# Antibody Fv mutants against a glutaredoxin-like domain

The target was a glutaredoxin-like domain from Gammaproteobacteria.

Target sequence: MGAELILYTREGCHLCEQMQRELVILKDWPEFQLRIVDIDEDPALRERFNEKVPVLTLGEDIICCHRLDRHGLAAALRPD

Starting Fv, numbered sequentially along each chain: VH: EVQLQQSGPVLVKPGASVKISCKASGYDFTKDWMHWVRQSNGKSLEWIGRIYPGRNITSYKHNFKDKASLTVDKSSSTAYMELHSLTSEDSAVYYCAREDFDYWGQGTTLTVSS VL: QAVVTQESALTTSPGETVTLTCRSSTGAVADAQSWNWVQEKPDHLFTGLIAGKNKRLPGVPARFSGSLIGDKAALTITGAQTEDEAIYFCALRYRLDFVFGGGTKLTVL

This is the structural model for those sequences.
């Protein structure tokens, strides 16, 4: 049972690179898919997420911004 | 020896979807990104996207985000690209390539013809 | 989006040194995280030559070298051979984007 996460990000964003690395190395977590999305390619995404990146979402729900919230992520990936 | 073996050529009509495969051998499939690239008219190369099989992470060129879907089957060391809503402009040779663009598949020719 | 520009065609002779270049419309190529050089021979035979700016990939002859010349990435073939006749692509690598040049057709006469 896999869930799809989206990481909203941009080039030159150090916090974005860090959150991506942390997501890659997660061990013994529920299976998930992660799609990386460049907000600068979409004016609506840029307007919504500009200085907030990195933003990690599951569907319409924001899990965290700027720093990875491992507890919030674990709660979001729990089946319901 | 690293090898990337792609599925054979495909001829389809406009509006169809196809799934192209890329079977990897000779390295740890889960530790390197796999890129997908296409070549139209035998000249220009376009990067489509990439997938990290070890964590199922995908990233797409913006103009391909609704055209392509990348998946993997880790148990068979196989990457897949599904192409949607095909038009004649999607006719090209499609390649998988390992992270450093060091090893490439042999290419899969896609012909979209009415 | 960056446009990556290469010479469309170059001609050299066996034994000569030739340098192919790759430039970005957005400025210095060093602004990218890295870049690659890839060779295409007839019948869609693609192989990597250089990764990580200047790392020669396994099995690639020593006559191929990658470098930075000013704001451009460069591929130098020292002592070109007839089998080096091919199309050469550079690719600029960013974290979120990968941009190929238009390719340089190298003719060795």
């Amino acid at each position: 049972m896999g869930a799809e996460l989206i990481l909203y990000t941009r080039e030159g964003c150090h916090l974005c690179e860090q959150m991506q690395r942390e997501l890659v190395i997660l061990k013994d977590w529920p299976e998930f898919q992660l799609r990386i999305v460049d907000i600068d390619e979409d004016p609506a995404l840029r307007e919504r997420f500009n200085e907030k990146v990195p933003v990690l979402t599951l569907g319409e729900d924001i899990i965290c911004c700027h720093r990875l919230d491992r507890h919030g992520l674990a709660a979001a990936l729990r089946p319901d | 020896e690293v090898q990337l073996q792609q599925s054979g050529p495909v001829l389809v009509k406009p509006g169809a979807s196809v799934k192209i495969s890329c079977k990897a051998s000779g390295y740890d499939f889960t530790k390197d990104w796999m890129h997908w690239v296409r070549q139209s008219n035998g000249k220009s190369l376009e990067w489509i996207g990439r997938i990290y099989p070890g964590r199922n992470i995908t990233s797409y060129k913006h103009n391909f985000k609704d055209k392509a879907s990348l998946t993997v089957d880790k148990s068979s060391s196989t990457a897949y690209m599904e192409l949607h809503s095909l038009t004649s402009e999607d006719s090209a040779v499609y390649y998988c390539a390992r992270e450093d663009f060091d090893y490439w598949g042999q290419g899969t020719t896609l012909t979209v013809s009415s | 989006q960056a446009v990556v520009t290469q010479e469309s065609a170059l001609t050299t002779s066996p034994g000569e040194t030739v340098t192919l270049t790759c430039r970005s419309s957005t400025g210095a190529v060093a602004d990218a995280q890295s870049w690659n050089w890839v060779q295409e021979k007839p019948d869609h035979l693609f192989t990597g030559l250089i990764a990580g700016k200047n790392k020669r990939l396994p099995g690639v002859p020593a006559r191929f070298s990658g470098s930075l010349i000013g704001d451009k990435a460069a591929l130098t073939i020292t002592g070109a051979q007839t089998e080096d006749e091919a199309i050469y692509f550079c690719a600029l690598r960013y974290r979120l984007d990968f941009v190929f040049g238009g390719g340089t057709k190298l003719t060795v006469l």

All structures and effects on binding were computed, not measured, and may be mistaken.

## 1. H:Ile57Leu

The first mutant replaced H:Ile57 in CDR-H2 with leucine (H: and L: mark the heavy and light chains; target residues have no prefix). The isoleucine had packed against Val24, Leu34 and Ile36.

Predicted binding was greatly reduced, and the starting design was kept. The mutant could not be placed reliably on the target. Since both side chains are hydrophobic and equal in size, the difference probably lay in shape, with isoleucine's branch at the β-carbon better suited to this patch.

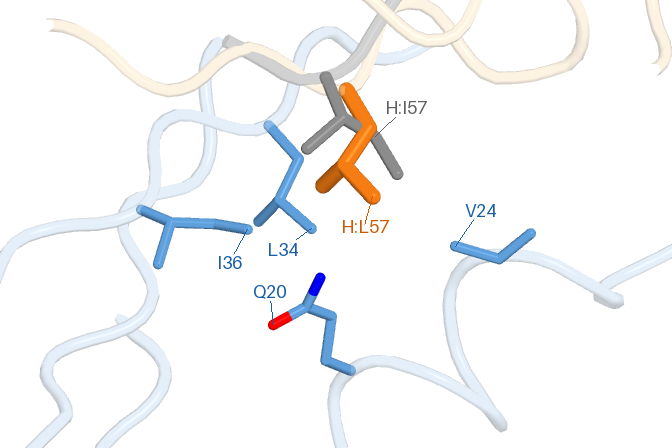
H:Ile57Leu near Gln20, Val24, Leu34 and Ile36, with the old side chain gray, the new one orange and target residues blue. The close-ups each come from a single predicted structure, whose polar contacts are dashed; some don't hold up in repeat predictions, and the text doesn't count them.

## 2. H:Thr58Ala

Alanine was substituted for H:Thr58 in CDR-H2, whose backbone was hydrogen-bonded to the backbone of Leu34 and Ile36 in a target strand.

The mutation sharply reduced predicted binding and was dropped. No dependable binding geometry emerged. Alanine can form the same backbone bonds, but it favors an extended strand less than β-branched threonine does, which may have loosened the pairing.

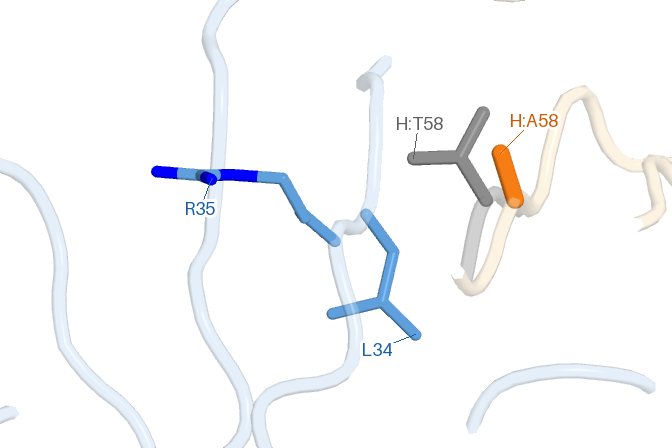
H:Thr58Ala laid onto the earlier design's pose, beside Leu34 and Arg35.

## 3. H:Arg55Ala and L:Tyr94Met

This mutant changed H:Arg55 in CDR-H2 to alanine and L:Tyr94 in CDR-L3 to methionine. The arginine had rested on Val24 and Phe32, while the tyrosine only grazed Glu11.

Relative to the starting design, predicted binding was much reduced, and neither mutation was retained. The modelled complex was uncertain. Loss of the arginine's packing was a plausible cause, although the mutations were not tested separately.

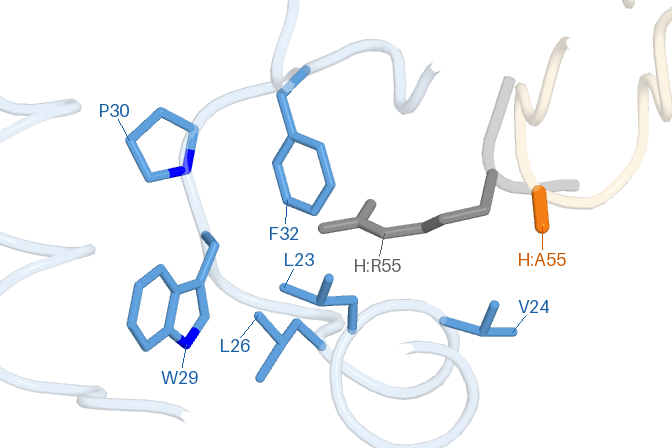
H:Arg55Ala with Leu23, Val24, Leu26, Trp29, Pro30 and Phe32.

## 4. H:Ser59Leu

H:Ser59, a CDR-H2 residue in marginal contact with Ile36, was changed to leucine.

A large reduction in predicted binding left the starting design in place. The mutant had no trustworthy pose, and the serine's slight contact did not explain so large an effect.

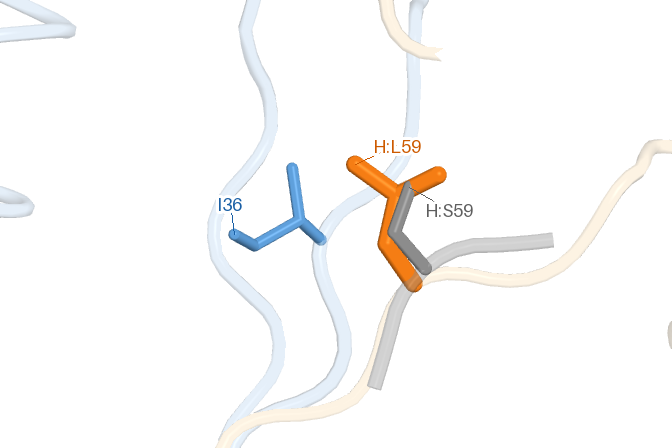
H:Ser59Leu beside Ile36.

## 5. H:Thr58Val and L:Arg95Tyr

Valine replaced H:Thr58, the backbone partner of Leu34 and Ile36, and tyrosine replaced L:Arg95 in CDR-L3. The arginine had hydrogen-bonded to Thr9, Gln20 and the Arg10 backbone, bonded to Glu11 through its own backbone, and packed against Cys16 and Glu17.

Predicted binding was improved, and this mutant became the best design so far. H:Val58 kept the backbone pairing and added packing against Gln33 and Arg35. L:Tyr95 kept the hydrogen bonds to Thr9 and the Arg10 backbone and now lay against Arg10, Glu11 and Asp38.

Elsewhere, hydrogen bonds appeared from H:Arg55 to the Val24 backbone, and from H:Asn56 and the H:Leu70 backbone to Gln33. H:His62 lost its bond to the Glu41 backbone, and L:Leu96 no longer packed against Thr9 or Arg10. Valine preserves threonine's strand-favoring branch, and tyrosine combines a broad ring with a hydrogen-bonding hydroxyl, so either or both could have contributed.

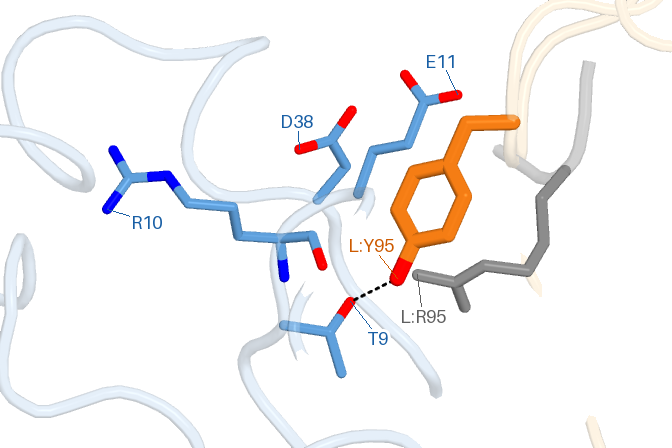
L:Arg95Tyr with Thr9, Arg10, Glu11 and Asp38, the old binder laid onto the new pose.

## 6. H:Asn56Leu and L:Leu96Asp

H:Asn56 in CDR-H2 became leucine, and L:Leu96 in CDR-L3 became aspartate. The asparagine had packed against and hydrogen-bonded to Gln33 while pairing backbone to backbone with Leu34. L:Leu96 had contacted Ile36, Val37 and Asp38.

Together the mutations greatly reduced predicted binding, and both were discarded. No reliable complex was obtained. Leucine could not supply the side-chain bond to Gln33, and aspartate would have brought a negative charge near Asp38 and hydrophobic Ile36. Either might have been responsible.

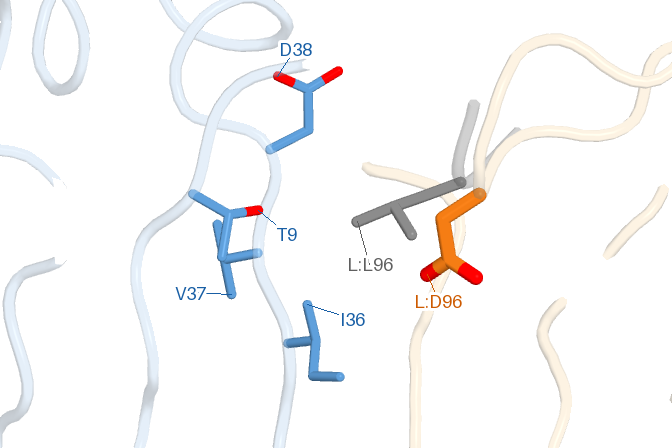
L:Leu96Asp laid onto the earlier design's pose, with Thr9, Ile36, Val37 and Asp38.

## 7. H:Asn56Gly and L:Tyr95Lys

Glycine removed the H:Asn56 side chain that bonded to Gln33. Lysine replaced L:Tyr95, which had engaged Thr9, Arg10, Glu11 and Asp38.

Predicted binding was severely reduced, so the design from mutant 5 was kept. The new contacts could not be assigned with confidence. Glycine may have made the strand-pairing segment too flexible, while lysine lacked the tyrosine's flat packing surface.

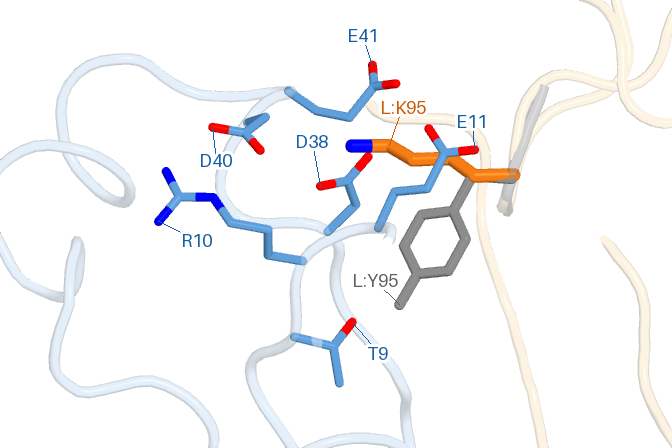
L:Tyr95Lys laid onto the earlier design's pose, near Thr9, Arg10, Glu11, Asp38, Asp40 and Glu41.

## 8. H:Ile51Pro

Proline was introduced at H:Ile51, near the start of CDR-H2, where isoleucine had only brushed Gln33.

This mutant showed greatly reduced predicted binding and was set aside. Its position on the target was uncertain. Little direct contact was at stake, so proline, which restricts the backbone and lacks an amide hydrogen, more likely disturbed the support for the loop.

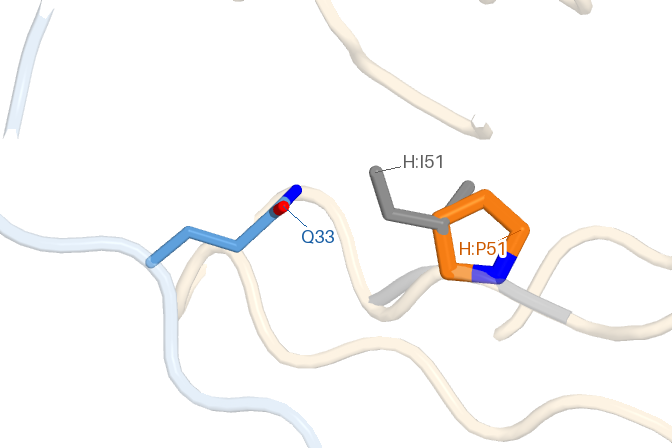
H:Ile51Pro laid onto the earlier design's pose, beside target Gln33.

## 9. L:Tyr95Asn

L:Tyr95 alone was changed to asparagine. The tyrosine had hydrogen-bonded to Thr9 and the Arg10 backbone and packed against Arg10, Glu11 and Asp38.

The result was a large reduction in predicted binding, and tyrosine was retained. Asparagine touched Glu11 and hydrogen-bonded to Asp38, but the contacts with Thr9 and Arg10 were gone. It was probably too short to reach them, and the new bond apparently did not compensate.

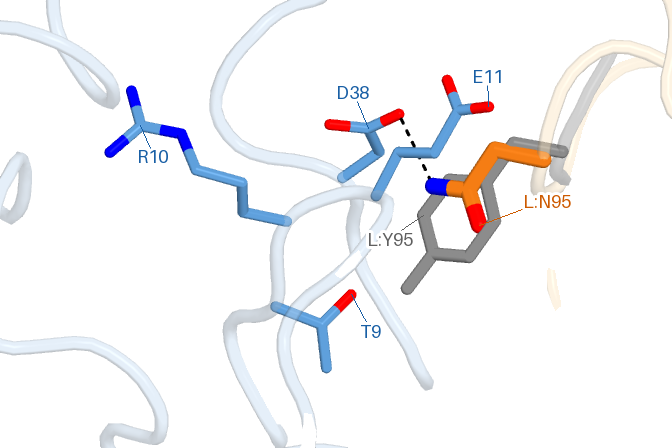
L:Tyr95Asn among Thr9, Arg10, Glu11 and Asp38.

## 10. H:Val58Gln and H:Ser59Thr

In CDR-H2, H:Val58 became glutamine and its neighbor H:Ser59 became threonine. The valine had paired with the backbone of Leu34 and Ile36 and packed against Gln33 and Arg35, whereas the serine scarcely reached Ile36.

Predicted binding was strongly reduced, and the pair was not carried forward. No convincing pose was found. Loss of β-branching at H:58 would fit the earlier alanine result, but an effect of the threonine could not be excluded.

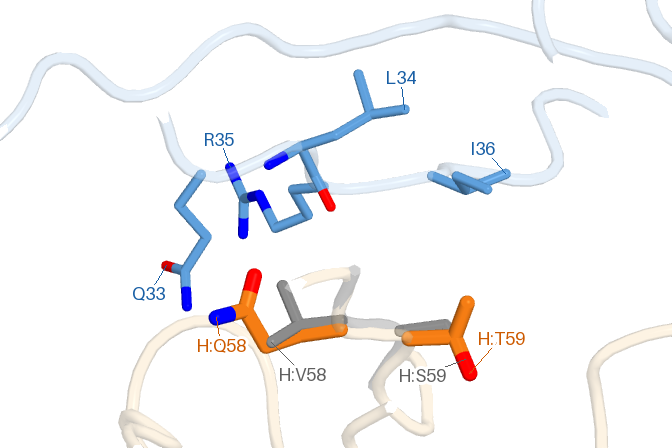
H:Val58Gln and H:Ser59Thr laid onto the earlier design's pose, along target Gln33, Leu34, Arg35 and Ile36.

## 11. H:Arg55Val

Valine took the place of H:Arg55, which had packed against Val24 in a target helix and hydrogen-bonded to its backbone.

This single mutation greatly reduced predicted binding and was rejected. The complex was too uncertain to interpret. Valine is short and has no side-chain donor, so it probably could not reproduce the arginine's hold on the helix.

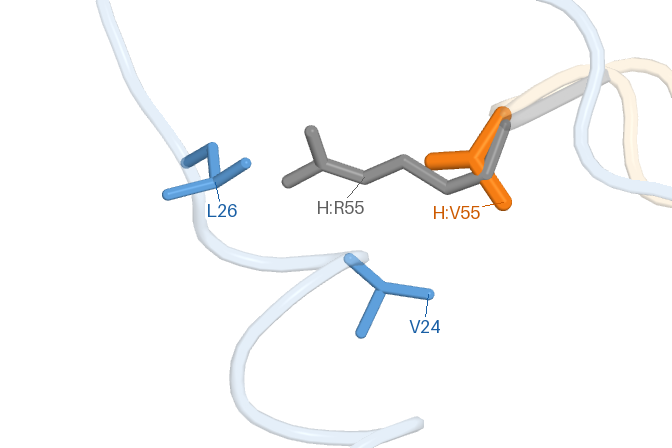
H:Arg55Val laid onto the earlier design's pose, near Val24 and Leu26.

## 12. L:Tyr95Lys and L:Leu96Lys

Lysines replaced both L:Tyr95 and L:Leu96 in CDR-L3. The tyrosine had contacted Thr9, Arg10, Glu11 and Asp38, and the leucine had lain against Ile36, Val37 and Asp38.

Compared with the best design so far, predicted binding was much reduced, and neither lysine was kept. The mutant could not be positioned with confidence. Any attraction to the nearby acidic residues was apparently insufficient to replace the fit of the original side chains.

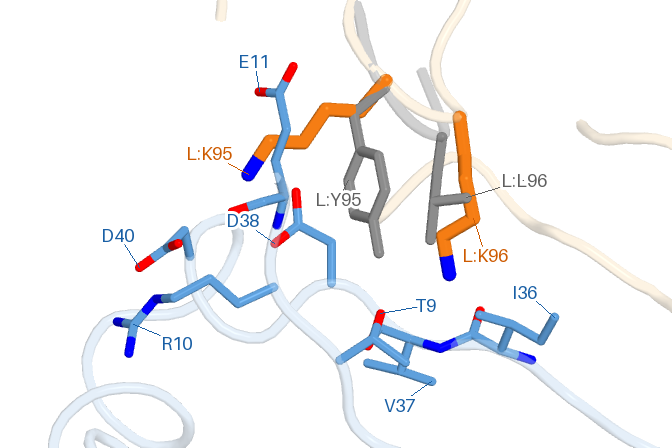
L:Tyr95Lys and L:Leu96Lys laid onto the earlier design's pose, with Thr9, Arg10, Glu11, Ile36, Val37, Asp38 and Asp40.

## 13. L:Tyr95Lys

Here lysine replaced L:Tyr95, the hydrogen-bond partner of Thr9 and Arg10, with no accompanying mutation.

Predicted binding was again greatly reduced, and mutant 5 remained the best design so far. Lysine still packed against Glu11 and Asp38 but lost the contacts with Thr9 and Arg10. Asparagine had lost the same contacts, suggesting that they mattered more than charge complementarity. This mutation could also have accounted for much of the loss in mutants 7 and 12.

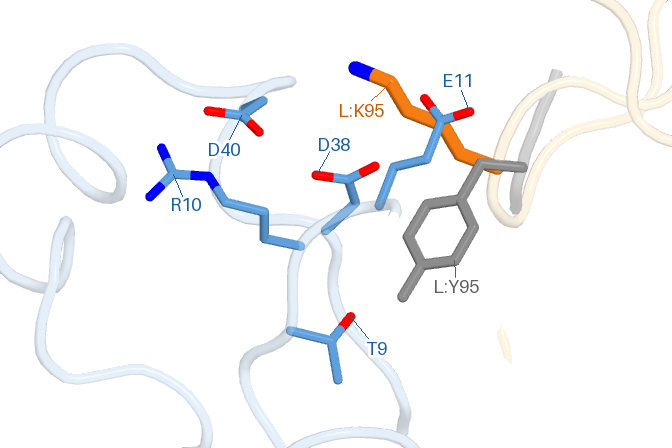
L:Tyr95Lys with Thr9, Arg10, Glu11, Asp38 and Asp40.

## 14. L:Gln33Arg

In CDR-L1, arginine replaced L:Gln33, which had hydrogen-bonded to Glu11 in a target loop.

The mutation improved predicted binding and was carried forward. L:Arg33 formed a salt bridge with Glu11. The likely benefit was that a long, positively charged side chain added electrostatic attraction while keeping an existing partner.

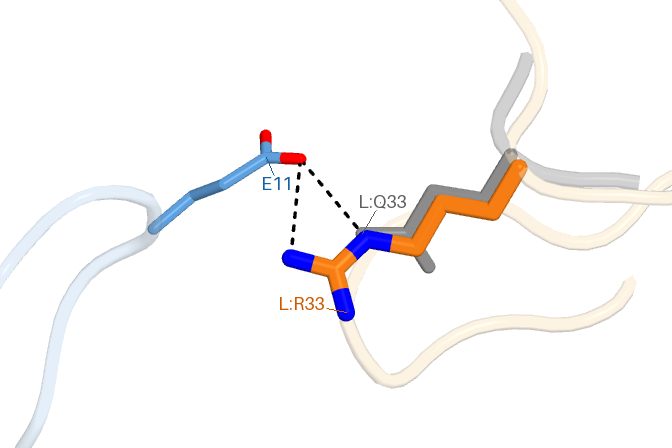
L:Gln33Arg beside Glu11.

## 15. H:Val58Leu

Leucine was substituted for H:Val58, which had packed against Gln33 and Arg35 and formed backbone hydrogen bonds with Leu34 and Ile36.

Predicted binding was reduced relative to mutant 14, so valine stayed. Leucine made the same contacts, which therefore did not explain the difference. A preference for β-branching would be consistent with this result and with the alanine and glutamine mutants.

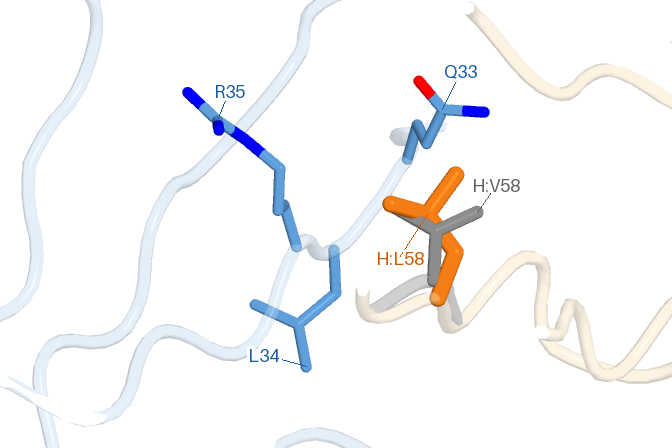
H:Val58Leu with target Gln33, Leu34 and Arg35.

## 16. H:Ile51Leu and H:Ser59Ile

This mutant changed H:Ile51 to leucine and H:Ser59 to isoleucine. These CDR-H2 residues had made only glancing contact with Gln33 and Ile36, respectively.

With improved predicted binding, it became the best design so far. Both new side chains remained at the margin of the interface, and L:Leu96 lost its packing against Val37, so the contacts did not account for the gain. Isoleucine at H:59 may have favored an extended backbone more than the leucine of mutant 4 did, but the backgrounds differed and neither mutation was isolated.

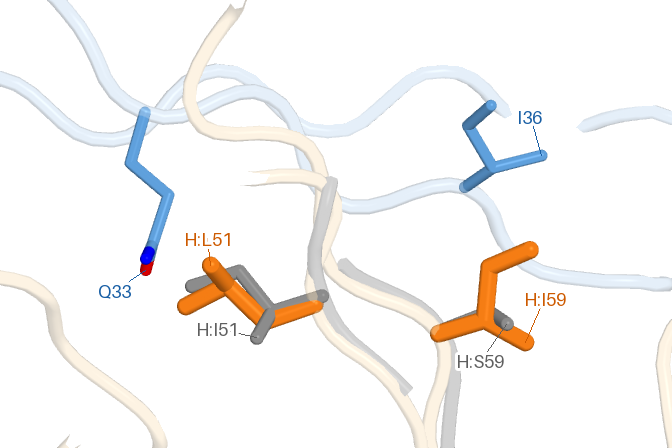
H:Ile51Leu and H:Ser59Ile near target Gln33 and Ile36.

## 17. L:Arg33Asn

L:Arg33, the CDR-L1 residue salt-bridged to Glu11, was changed to asparagine.

The exchange reduced predicted binding, and arginine was kept. The shorter, neutral side chain hardly reached Glu11, supporting the inference that this position benefited from length and positive charge.

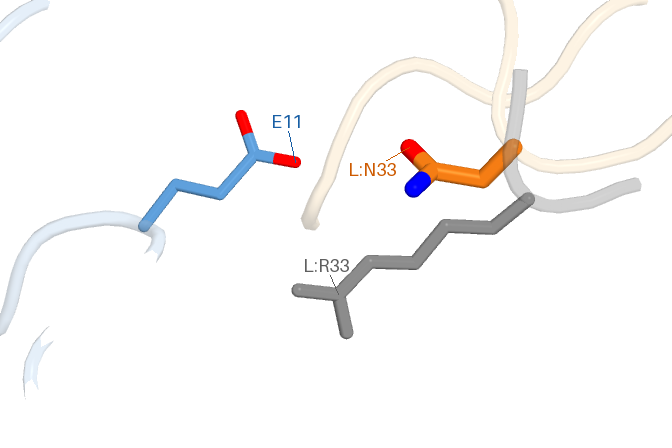
L:Arg33Asn beside Glu11.

## 18. H:Arg55Lys and L:Tyr95Arg

Lysine replaced H:Arg55, which by then packed against Val24 and hydrogen-bonded to the backbones of Val24 and Leu26. L:Tyr95, in contact with Thr9, Arg10, Glu11 and Asp38, reverted to arginine.

Predicted binding was greatly reduced, and both mutations were dropped. H:Lys55 kept the Val24 packing but lost the hydrogen bonds, while H:Asn56 gained a bond to the Phe32 backbone. L:Arg95 touched Glu11 and formed salt bridges with Asp38 and Asp40, without the bonds to Thr9 and Arg10 that it had made in the starting design. The new salt bridges apparently did not offset the lost interactions, although the cost could not be divided between the sites.

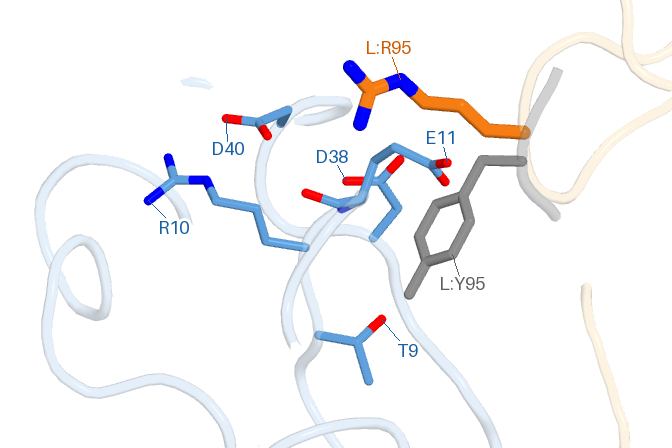
L:Tyr95Arg with Thr9, Arg10, Glu11, Asp38 and Asp40.

## Final design

Mutant 16 was the best design overall. It carried H:Ile51Leu, H:Thr58Val, H:Ser59Ile, L:Gln33Arg and L:Arg95Tyr. Its predicted binding was greatly improved over the starting design, and its interface was modelled with confidence.

Final sequence: VH: EVQLQQSGPVLVKPGASVKISCKASGYDFTKDWMHWVRQSNGKSLEWIGRLYPGRNIVIYKHNFKDKASLTVDKSSSTAYMELHSLTSEDSAVYYCAREDFDYWGQGTTLTVSS VL: QAVVTQESALTTSPGETVTLTCRSSTGAVADARSWNWVQEKPDHLFTGLIAGKNKRLPGVPARFSGSLIGDKAALTITGAQTEDEAIYFCALRYYLDFVFGGGTKLTVL

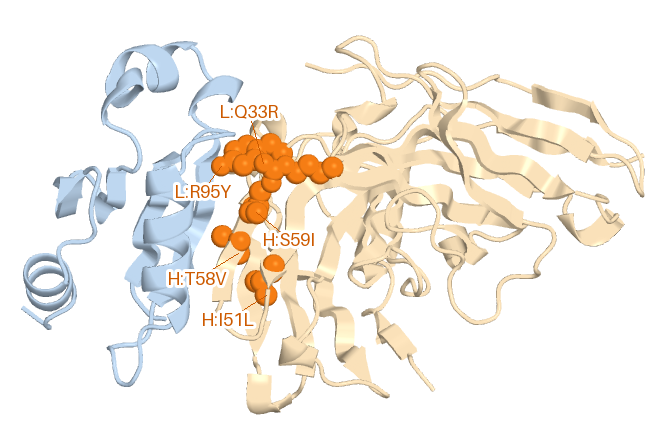
The final complex, with the target pale blue, the binder pale orange and side chains that differ from the start as orange spheres.

## What the predictions favored

The predictions favored a CDR-H2 that paired with the target strand at Leu34 and Ile36 through the backbones of H:56 and H:58. The preferred side chains were isoleucine at H:57 for hydrophobic packing, a β-branched residue such as valine at H:58, and arginine at H:55 to reach the Val24 and Leu26 backbones. Asparagine at H:56 bonded to Gln33, although it was never varied alone. Leucine at H:51 and isoleucine at H:59 were favored as a pair despite little direct contact.

In the light chain, the predictions favored tyrosine at L:95, bonded to Thr9 and Arg10, and arginine at L:33, opposite Glu11. Leucine at L:96 packed against Ile36 and Asp38, but was replaced only in double mutants.

The predictions argued against proline at H:51, a short side chain at H:55, leucine at H:57, loss of β-branching at H:58 and, in the starting background, leucine at H:59. They also disfavored asparagine or lysine at L:95. Near the target's acidic residues, positive charge improved predicted binding where it reinforced an existing contact, but not where it displaced the tyrosine's packing and hydrogen bonds.